Substitutions in a 64-residue minibinder against a Rhodospirillaceae thioesterase

The target is a thioesterase from an unclassified member of the Rhodospirillaceae, and the chain used here may be only one domain of it. Thioesterases are enzymes that cleave thioester bonds.

Target sequence: MSTTDHPTRSAFKWFIDLQSRWEDNDAYGHINNVVYYSWFDTAVNRFLVDNGLLDYKNDDSYGIIIESKCTFLKEFTYPDVAQAGLKLQRLGNSSVTYDIGLFHVGDETPAAIGYLVHVYVGATDRKPCPVPDRVRQGVERLQ

Starting binder sequence: GLLIIIIMALVRHKDGTWYLEQRAYYYDVDGDDSDEKYLDFALKKFRKAYKDYEYIIISIKVLN

Structure prediction before any mutation:
Amino acid sequence: MSTTDHPTRSAFKWFIDLQSRWEDNDAYGHINNVVYYSWFDTAVNRFLVDNGLLDYKNDDSYGIIIESKCTFLKEFTYPDVAQAGLKLQRLGNSSVTYDIGLFHVGDETPAAIGYLVHVYVGATDRKPCPVPDRVRQGVERLQ
Amino acid sequence: GLLIIIIMALVRHKDGTWYLEQRAYYYDVDGDDSDEKYLDFALKKFRKAYKDYEYIIISIKVLN
């Protein structure tokens, strides 16, 4: 049964549409659950790129993903569009955790809910380092 | 290289509802790491995350 414990669409501050692909369907016509980690990763990185917070060629540091979690509530099937919403869960010294909700077009309740954790590392030494000031400021729009 | 260990489980939340949940853990394999090392890494993190929950692990998949 649907619960009121999950955030609704209005809780999320930035959205991107993710088009499902034929190759992502499983034998039963539903998007394979494994695909969802890629959707979370894509949503976060598109936010960063679109907001000028990620430039692989010039950045001295970057966020590497260390963990994600997804709770499945409703299914997607090809050719559904998953509308991915982001909000900021936690901003640490060296880490950023994004809350992510996936929504069917027109739905206020999520089809999936979860989070993704970045740890910032130096581009050269690969050691944990502070979240850059521009990223720290840029993710404020997800509050 | 970078491995992704995906653990799928049924997890009983505090309201008694069972949800299908998936966790992905990212492991940077050094050239001589054994399969046992990265699986143990992911399972330790998984068990810690769910230490206060009932769960049934359904599958563990490794992607590269």

The site centers on the target strand I65 to F72, with Y115 on another strand. Around it lie the helix residues N33 and Y37 and the loop residues M1 to H6, L73 and R126. The binder answers with its own second strand, whose residues L20, Q22, A24 and Y26 form backbone hydrogen bonds with target F72, C70, S68 and I66. Between them, E21 forms a salt bridge with K69 and R23 one with E67. All structures and all effects on binding reported here are computed, judged from how a structure prediction model rates each interface, and none is measured.

The first mutant carries E21Q and Q22Y. If both are applied to the binder, binding is predicted to go down by a large margin, and the starting design remains the best design so far. E21 pairs with target K69 and hydrogen-bonds to T71, while Q22 touches F72 and hydrogen-bonds to the backbone of N33. The model finds no placement of the mutant it can trust, so its new contacts cannot be read. A likely factor is that glutamine lacks the charge that pairs with K69.

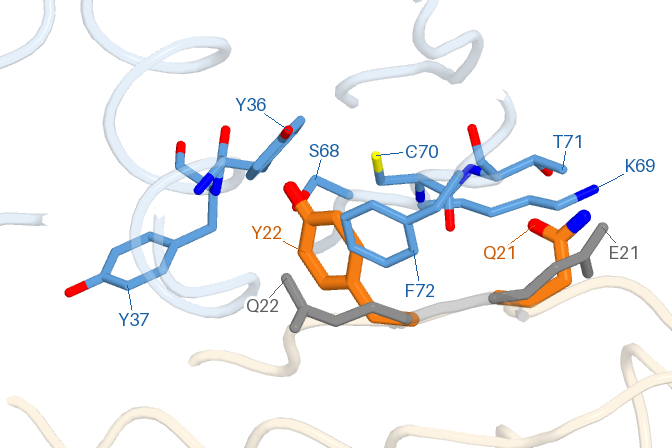
Close-up of E21Q and Q22Y near target residues K69, C70, T71 and F72, with the variant laid onto the earlier pose, old side chains gray, new ones orange and target residues blue. Here and below, any dashes link polar atoms that lie close in one sampled model; only those that persist from model to model count as bonds in the text.

The next mutant combines M8Y, Q22K and Y25H. Under these substitutions, the predicted affinity of the binder moves sharply downward, and the starting design stays in place. M8 rests on target N33, Q22 meets F72 and N33, and Y25 lies against E67. Again the model commits to no reliable pose. Lysine at 22 may be a poor exchange because it brings a charge to a spot where a neutral side chain touches aromatic F72, but the three changes cannot be separated.

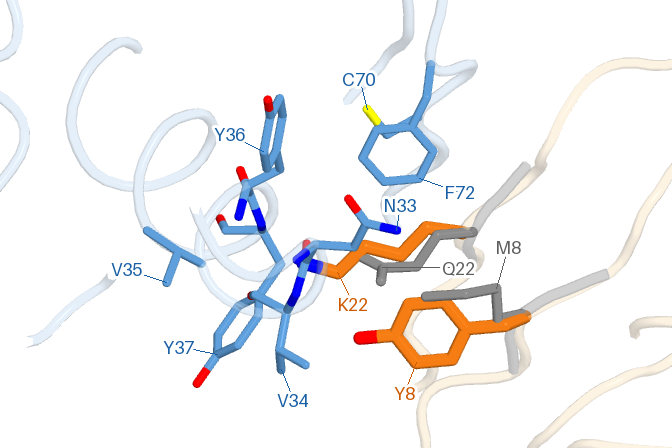
Close-up of M8Y and Q22K near target residues N33, Y37, C70 and F72, with the variant laid onto the earlier pose.

The next mutant has E21A and Q22E. The grip of this variant on the target is predicted to loosen greatly, and the best design so far does not change. Alanine at 21 can neither pair with K69 nor hydrogen-bond to T71 through its side chain, which probably contributes. Q22E adds a negative charge beside F72. With no dependable pose, the share of each substitution stays unknown.

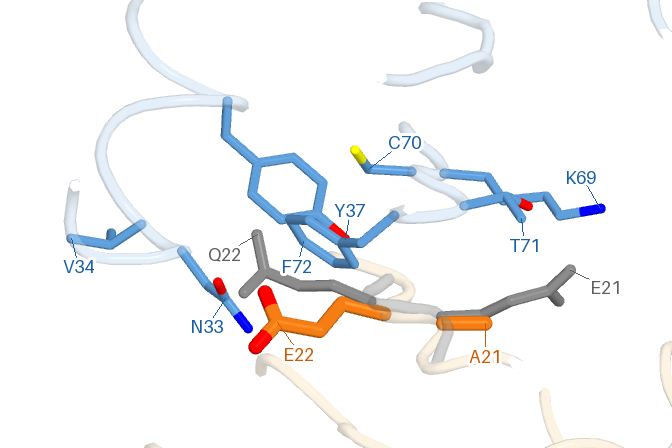
Close-up of E21A and Q22E near target residues N33, K69, C70, T71 and F72.

The next mutant carries R23I, A24N and F41K. Its interaction with the target is predicted to gain strength over the best design so far, so all three substitutions are carried forward. R23 pairs with target E67 and hydrogen-bonds to Y115, but it also sits close to K69, which has the same charge. I23 instead rests against K69, and binder K45 now forms the salt bridge with E67. N24 keeps the backbone hydrogen bond to S68, and residue 41 has no steady target contact before or after. Relief of the repulsion between R23 and K69 may help, although contacts from I4, M8 and Y19 are lost and no substitution is tested alone.

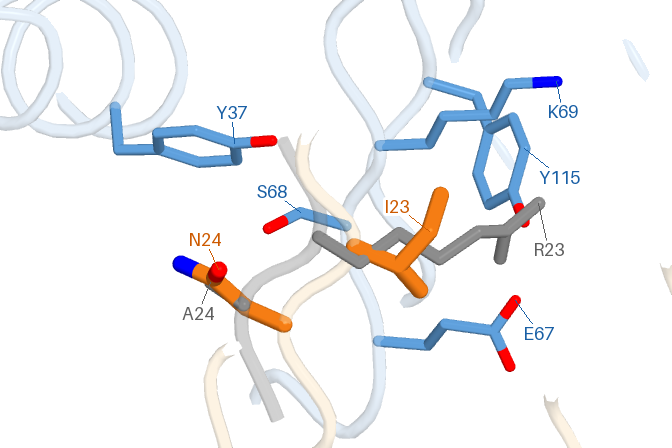
Close-up of R23I and A24N near target residues Y37, E67, S68, K69 and Y115.

The next mutant has D28S and K45D. If these are applied to the binder, binding is predicted to go down by a large margin, and neither is kept. D28 forms a salt bridge with target R126, and K45 forms one with E67. Serine has no charge to offer R126, and aspartate at 45 would set a negative charge near the negative E67. Both changes plausibly hurt, but the model gives no trustworthy pose that could show how.

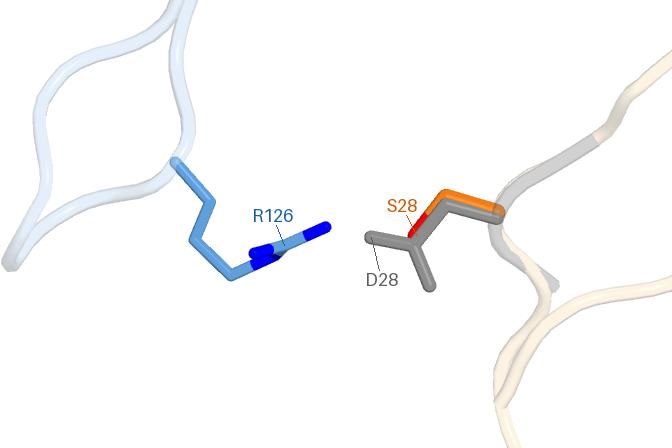
Close-up of D28S near target residue R126, with the variant laid onto the earlier pose.

The next mutant pairs L20F with N24E. Under these substitutions, the predicted affinity moves plainly downward, though not drastically, and the best design so far stands. F20 keeps both the contact with target F72 and the backbone hydrogen bond to it. E24 keeps its backbone hydrogen bond to S68 and gains contact with Y37, while Y26 loses a hydrogen bond to S68. These contacts do not clearly explain the decline.

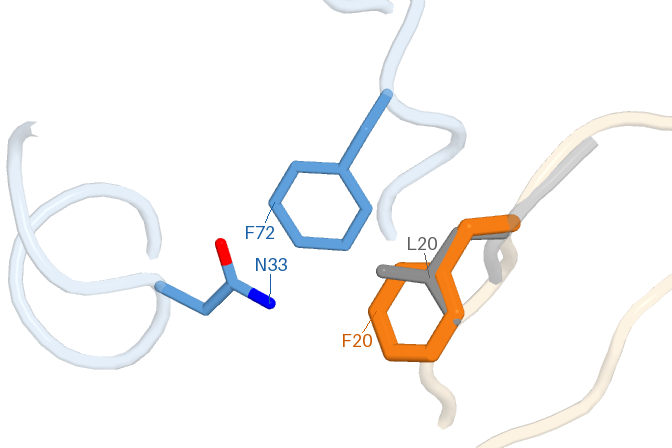
Close-up of L20F near target residues N33 and F72.

The next mutant combines D15P, I23V and N24D. The grip of this variant is predicted to loosen greatly, so it is set aside. D15 sits near target D5, a pairing of like charges that proline would remove. I23 lies against K69, and valine is a slightly smaller side chain of the same greasy type. N24 bonds to S68 through its backbone, and aspartate adds a negative charge there. No confident placement emerges, and the earlier contacts do not say which change matters.

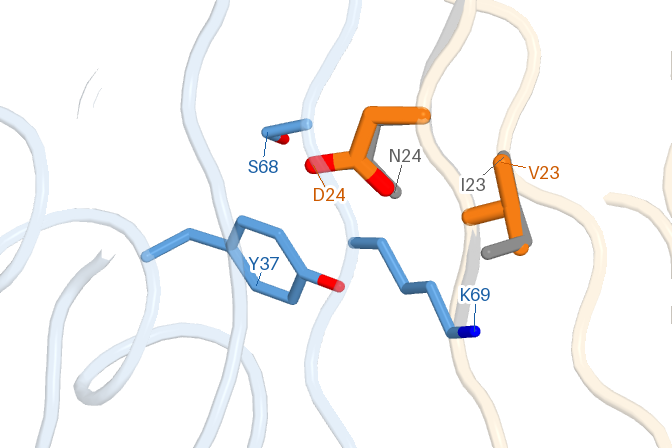
Close-up of I23V and N24D near target residues Y37, S68 and K69, with the variant laid onto the earlier pose.

The next mutant carries D15E, E21K and Y50L. Its interaction with the target is predicted to lose much strength against the best design so far, which is retained. E21 pairs with target K69, and lysine at 21 would replace that attraction with two positive charges near each other, a probable cause. D15E keeps the negative charge near D5, and Y50 makes only slight contact with K69 to begin with. The variant's pose is too uncertain to read.

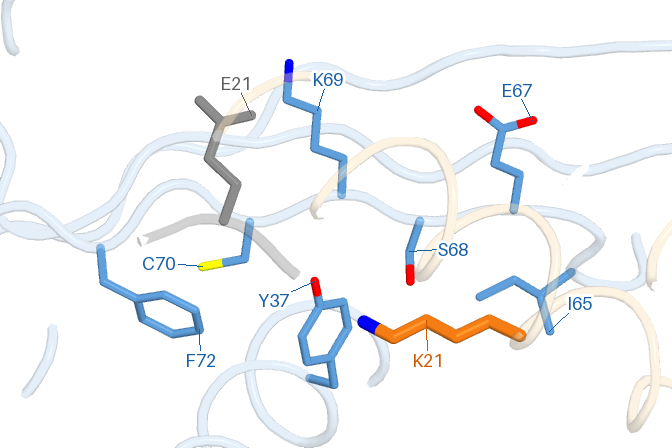
Close-up of E21K near target residues E67, S68, K69, C70 and F72, with the variant laid onto the earlier pose.

The next mutant has L20Y, Q22E and K45H. If these are applied to the binder, binding is predicted to go down by a large margin, and none is kept. Here the binder moves to a different pose, and all three positions lose steady contact with the target. Gone are the backbone hydrogen bonds of residues 20 and 22 with F72 and C70, and the salt bridge from residue 45 to E67. The negative charge of E22 may disfavor the old position, but the combination hides its share.

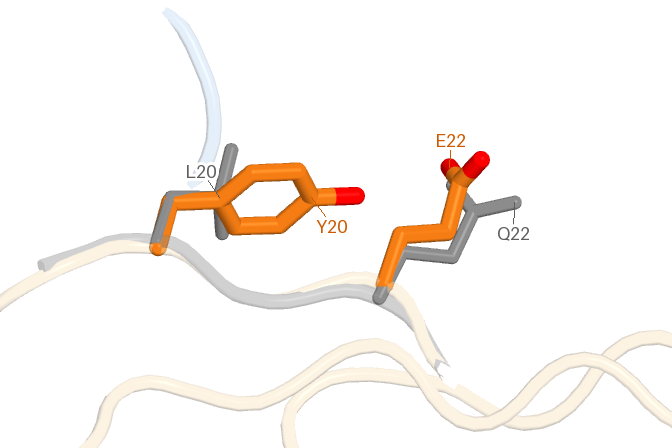
Close-up of L20Y and Q22E, with the old binder laid onto the new pose and no target residue close enough to be drawn.

The next mutant combines L20M, E21A and D28S. Under these substitutions, the predicted affinity moves sharply downward, and the best design so far is unchanged. Methionine, like leucine, is a greasy side chain that could still meet target F72. The other two changes remove the negative charges that pair with K69 and R126, which is the more likely source of trouble. The model offers no firm pose to confirm it.

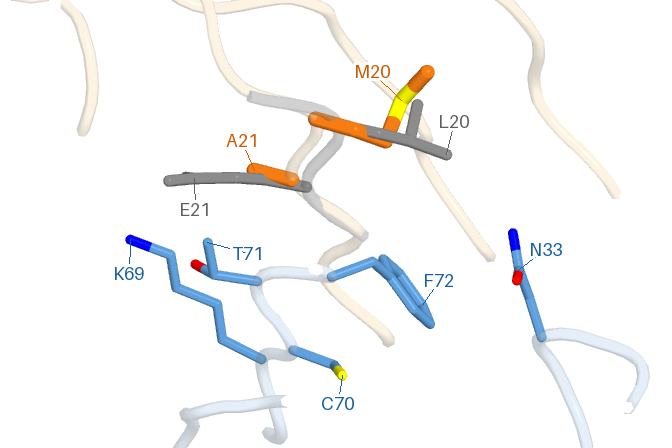
Close-up of L20M and E21A near target residues N33, K69, C70, T71 and F72.

The next mutant carries E21R, N24Y and Y25K. The grip of this variant is predicted to loosen greatly, and it is not carried forward. Arginine at 21 would face target K69 with a like charge, where E21 offers an opposite one. Y25 rests against E67, so a lysine there looks compatible by charge alone, yet the full set fares badly. The individual effects cannot be told apart, and the pose is unreliable.

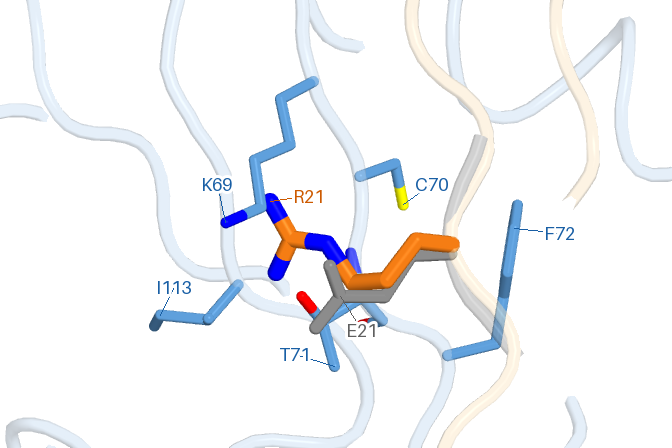
Close-up of E21R near target residues K69, C70, T71, F72 and I113, with the variant laid onto the earlier pose.

The next mutant pairs Y19S with N24F. Its interaction with the target is predicted to lose much strength against the best design so far, which stays in place. Y19 lies against target T71 and L73, while S19 only grazes T71. F24 gains contact with Y37 and S68, and I4 and M8 regain contacts with Y37 and N33. E21, however, loses its hydrogen bond to T71. The loss of a large aromatic side chain at 19 may outweigh the gains, though N24F could also contribute.

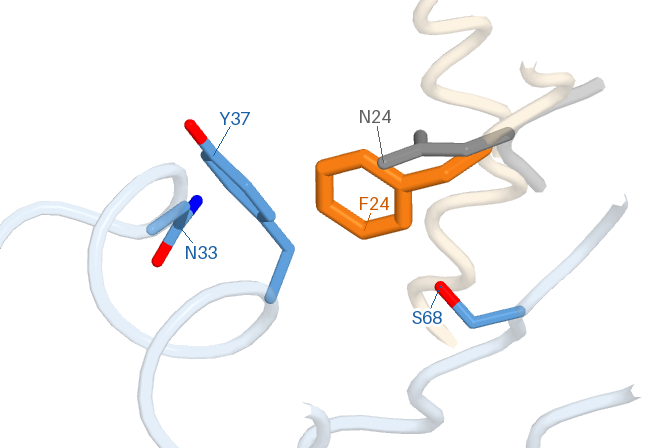
Close-up of N24F near target residues N33, Y37 and S68.

The next mutant has L20K and F46T. If these are applied to the binder, binding is predicted to go up, and both substitutions are carried forward. L20 touches target F72 with its side chain; K20 gives up that contact but keeps the backbone hydrogen bond. Residue 46 has no steady target contact before or after. Elsewhere, H13 gains a hydrogen bond to H6, E21 rests against K69, and D15 no longer crowds D5 with a like charge. That last change may help, but the contacts do not settle which substitution is responsible.

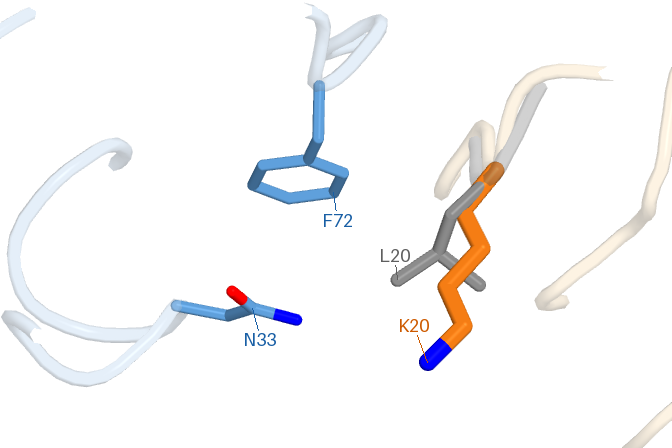
Close-up of L20K near target residues N33 and F72.

The next mutant carries E21Q and Y25K. Under these substitutions, the predicted affinity moves sharply downward, so neither is kept. E21 now rests against target K69 and T71 as well as forming its salt bridge and hydrogen bond. Glutamine is similar in size but uncharged, so losing the attraction to K69 is a reasonable suspect. Y25K replaces an aromatic side chain beside E67, and its part cannot be separated. No credible pose is available.

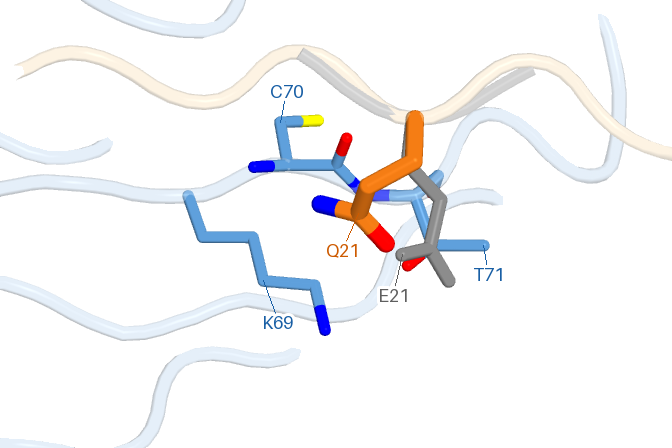
Close-up of E21Q near target residues K69, C70 and T71, with the variant laid onto the earlier pose.

The next mutant combines H13Y, D15Y and Y26R. The grip of this variant is predicted to loosen greatly, and the best design so far remains. Y15 gains contacts with target T3, T4 and D5 and a hydrogen bond to the backbone of S2. Y13 loses T71 and the hydrogen bond to H6 but gains one to K69. R26 keeps its backbone hydrogen bond to I66 and its contact with I65, yet no longer rests on E67. Replacing the aromatic ring at 26 may be costly, but the three changes are inseparable.

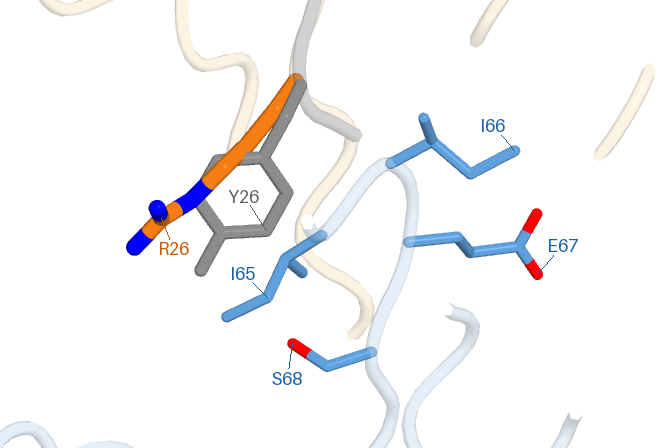
Close-up of Y26R near target residues I65, I66, E67 and S68.

The next mutant has A9S, R12K and S34D. Its interaction with the target is predicted to keep roughly the strength of the best design so far, so the substitutions are not adopted. None of the three positions has a steady target contact before or after, which fits the small effect.

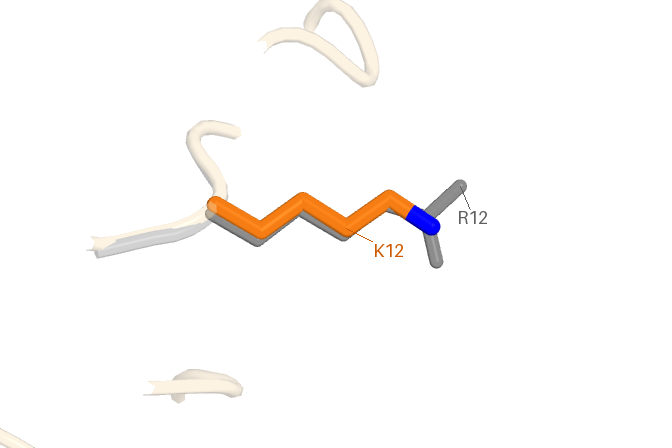
Close-up of R12K, with no target residue close enough to be drawn.

The next mutant carries Y19N and Y50Q. If these are applied to the binder, binding is predicted to go down by a large margin, and neither is kept. Y19 lies against target H6, T71 and L73. N19 keeps only L73 among these, though its side chain gains a hydrogen bond to the backbone of F72. H13 also loses its hydrogen bond to H6, and residue 50 loses its slight contact with K69. The smaller, non-aromatic side chain at 19 probably covers less of the target.

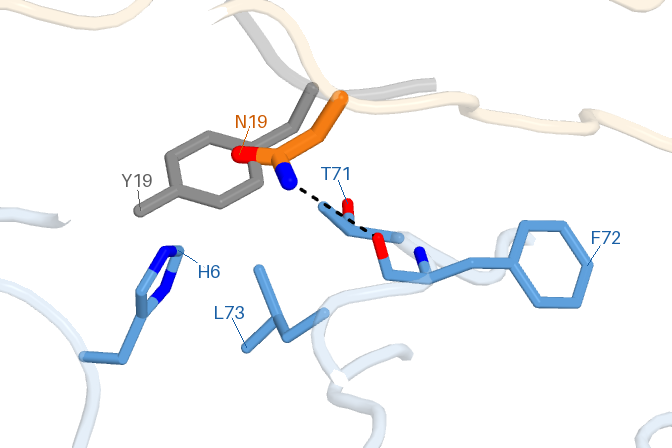
Close-up of Y19N near target residues H6, T71, F72 and L73.

The overall best is therefore the starting design with L20K, R23I, A24N, F41K and F46T. It is predicted to bind far better than the start.

Final binder sequence: GLLIIIIMALVRHKDGTWYKEQINYYYDVDGDDSDEKYLDKALKKTRKAYKDYEYIIISIKVLN

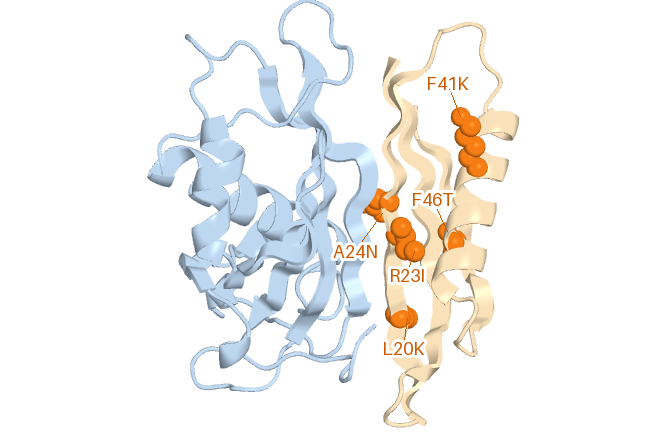
The whole final complex, with the target pale blue, the binder pale orange and the side chains that differ from the start shown as orange spheres.

The predictions favor a binder whose second strand pairs with the target strand I66 to F72 through the backbones of residues 20, 22, 24 and 26. Backbone pairing alone is not enough, since several mutants keep much of it and still decline. Position 21 calls for a negative side chain to pair with K69: every mutant with Q, A, K or R there falls sharply, though always alongside other changes. Position 19 favors a large aromatic side chain against H6, T71 and L73, as both the serine and asparagine mutants fall. Glutamine is the safest choice at 22, and tyrosine at 25 and 26, with the same caution about combined changes.

Charge is best matched around the edges, with D28 facing R126 and K45 facing E67. At 23, a greasy side chain beside K69 appears better than a positive one, and at 24 asparagine is the best choice seen. Lysine is favored over leucine at 20, even without side-chain contact with F72, although it arrives with F46T. What to avoid is a positive charge facing K69, a negative one facing E67, and small replacements for Y19. New contacts are no guarantee of a better prediction, and positions away from the target, such as 9, 12 and 34, appear to matter little.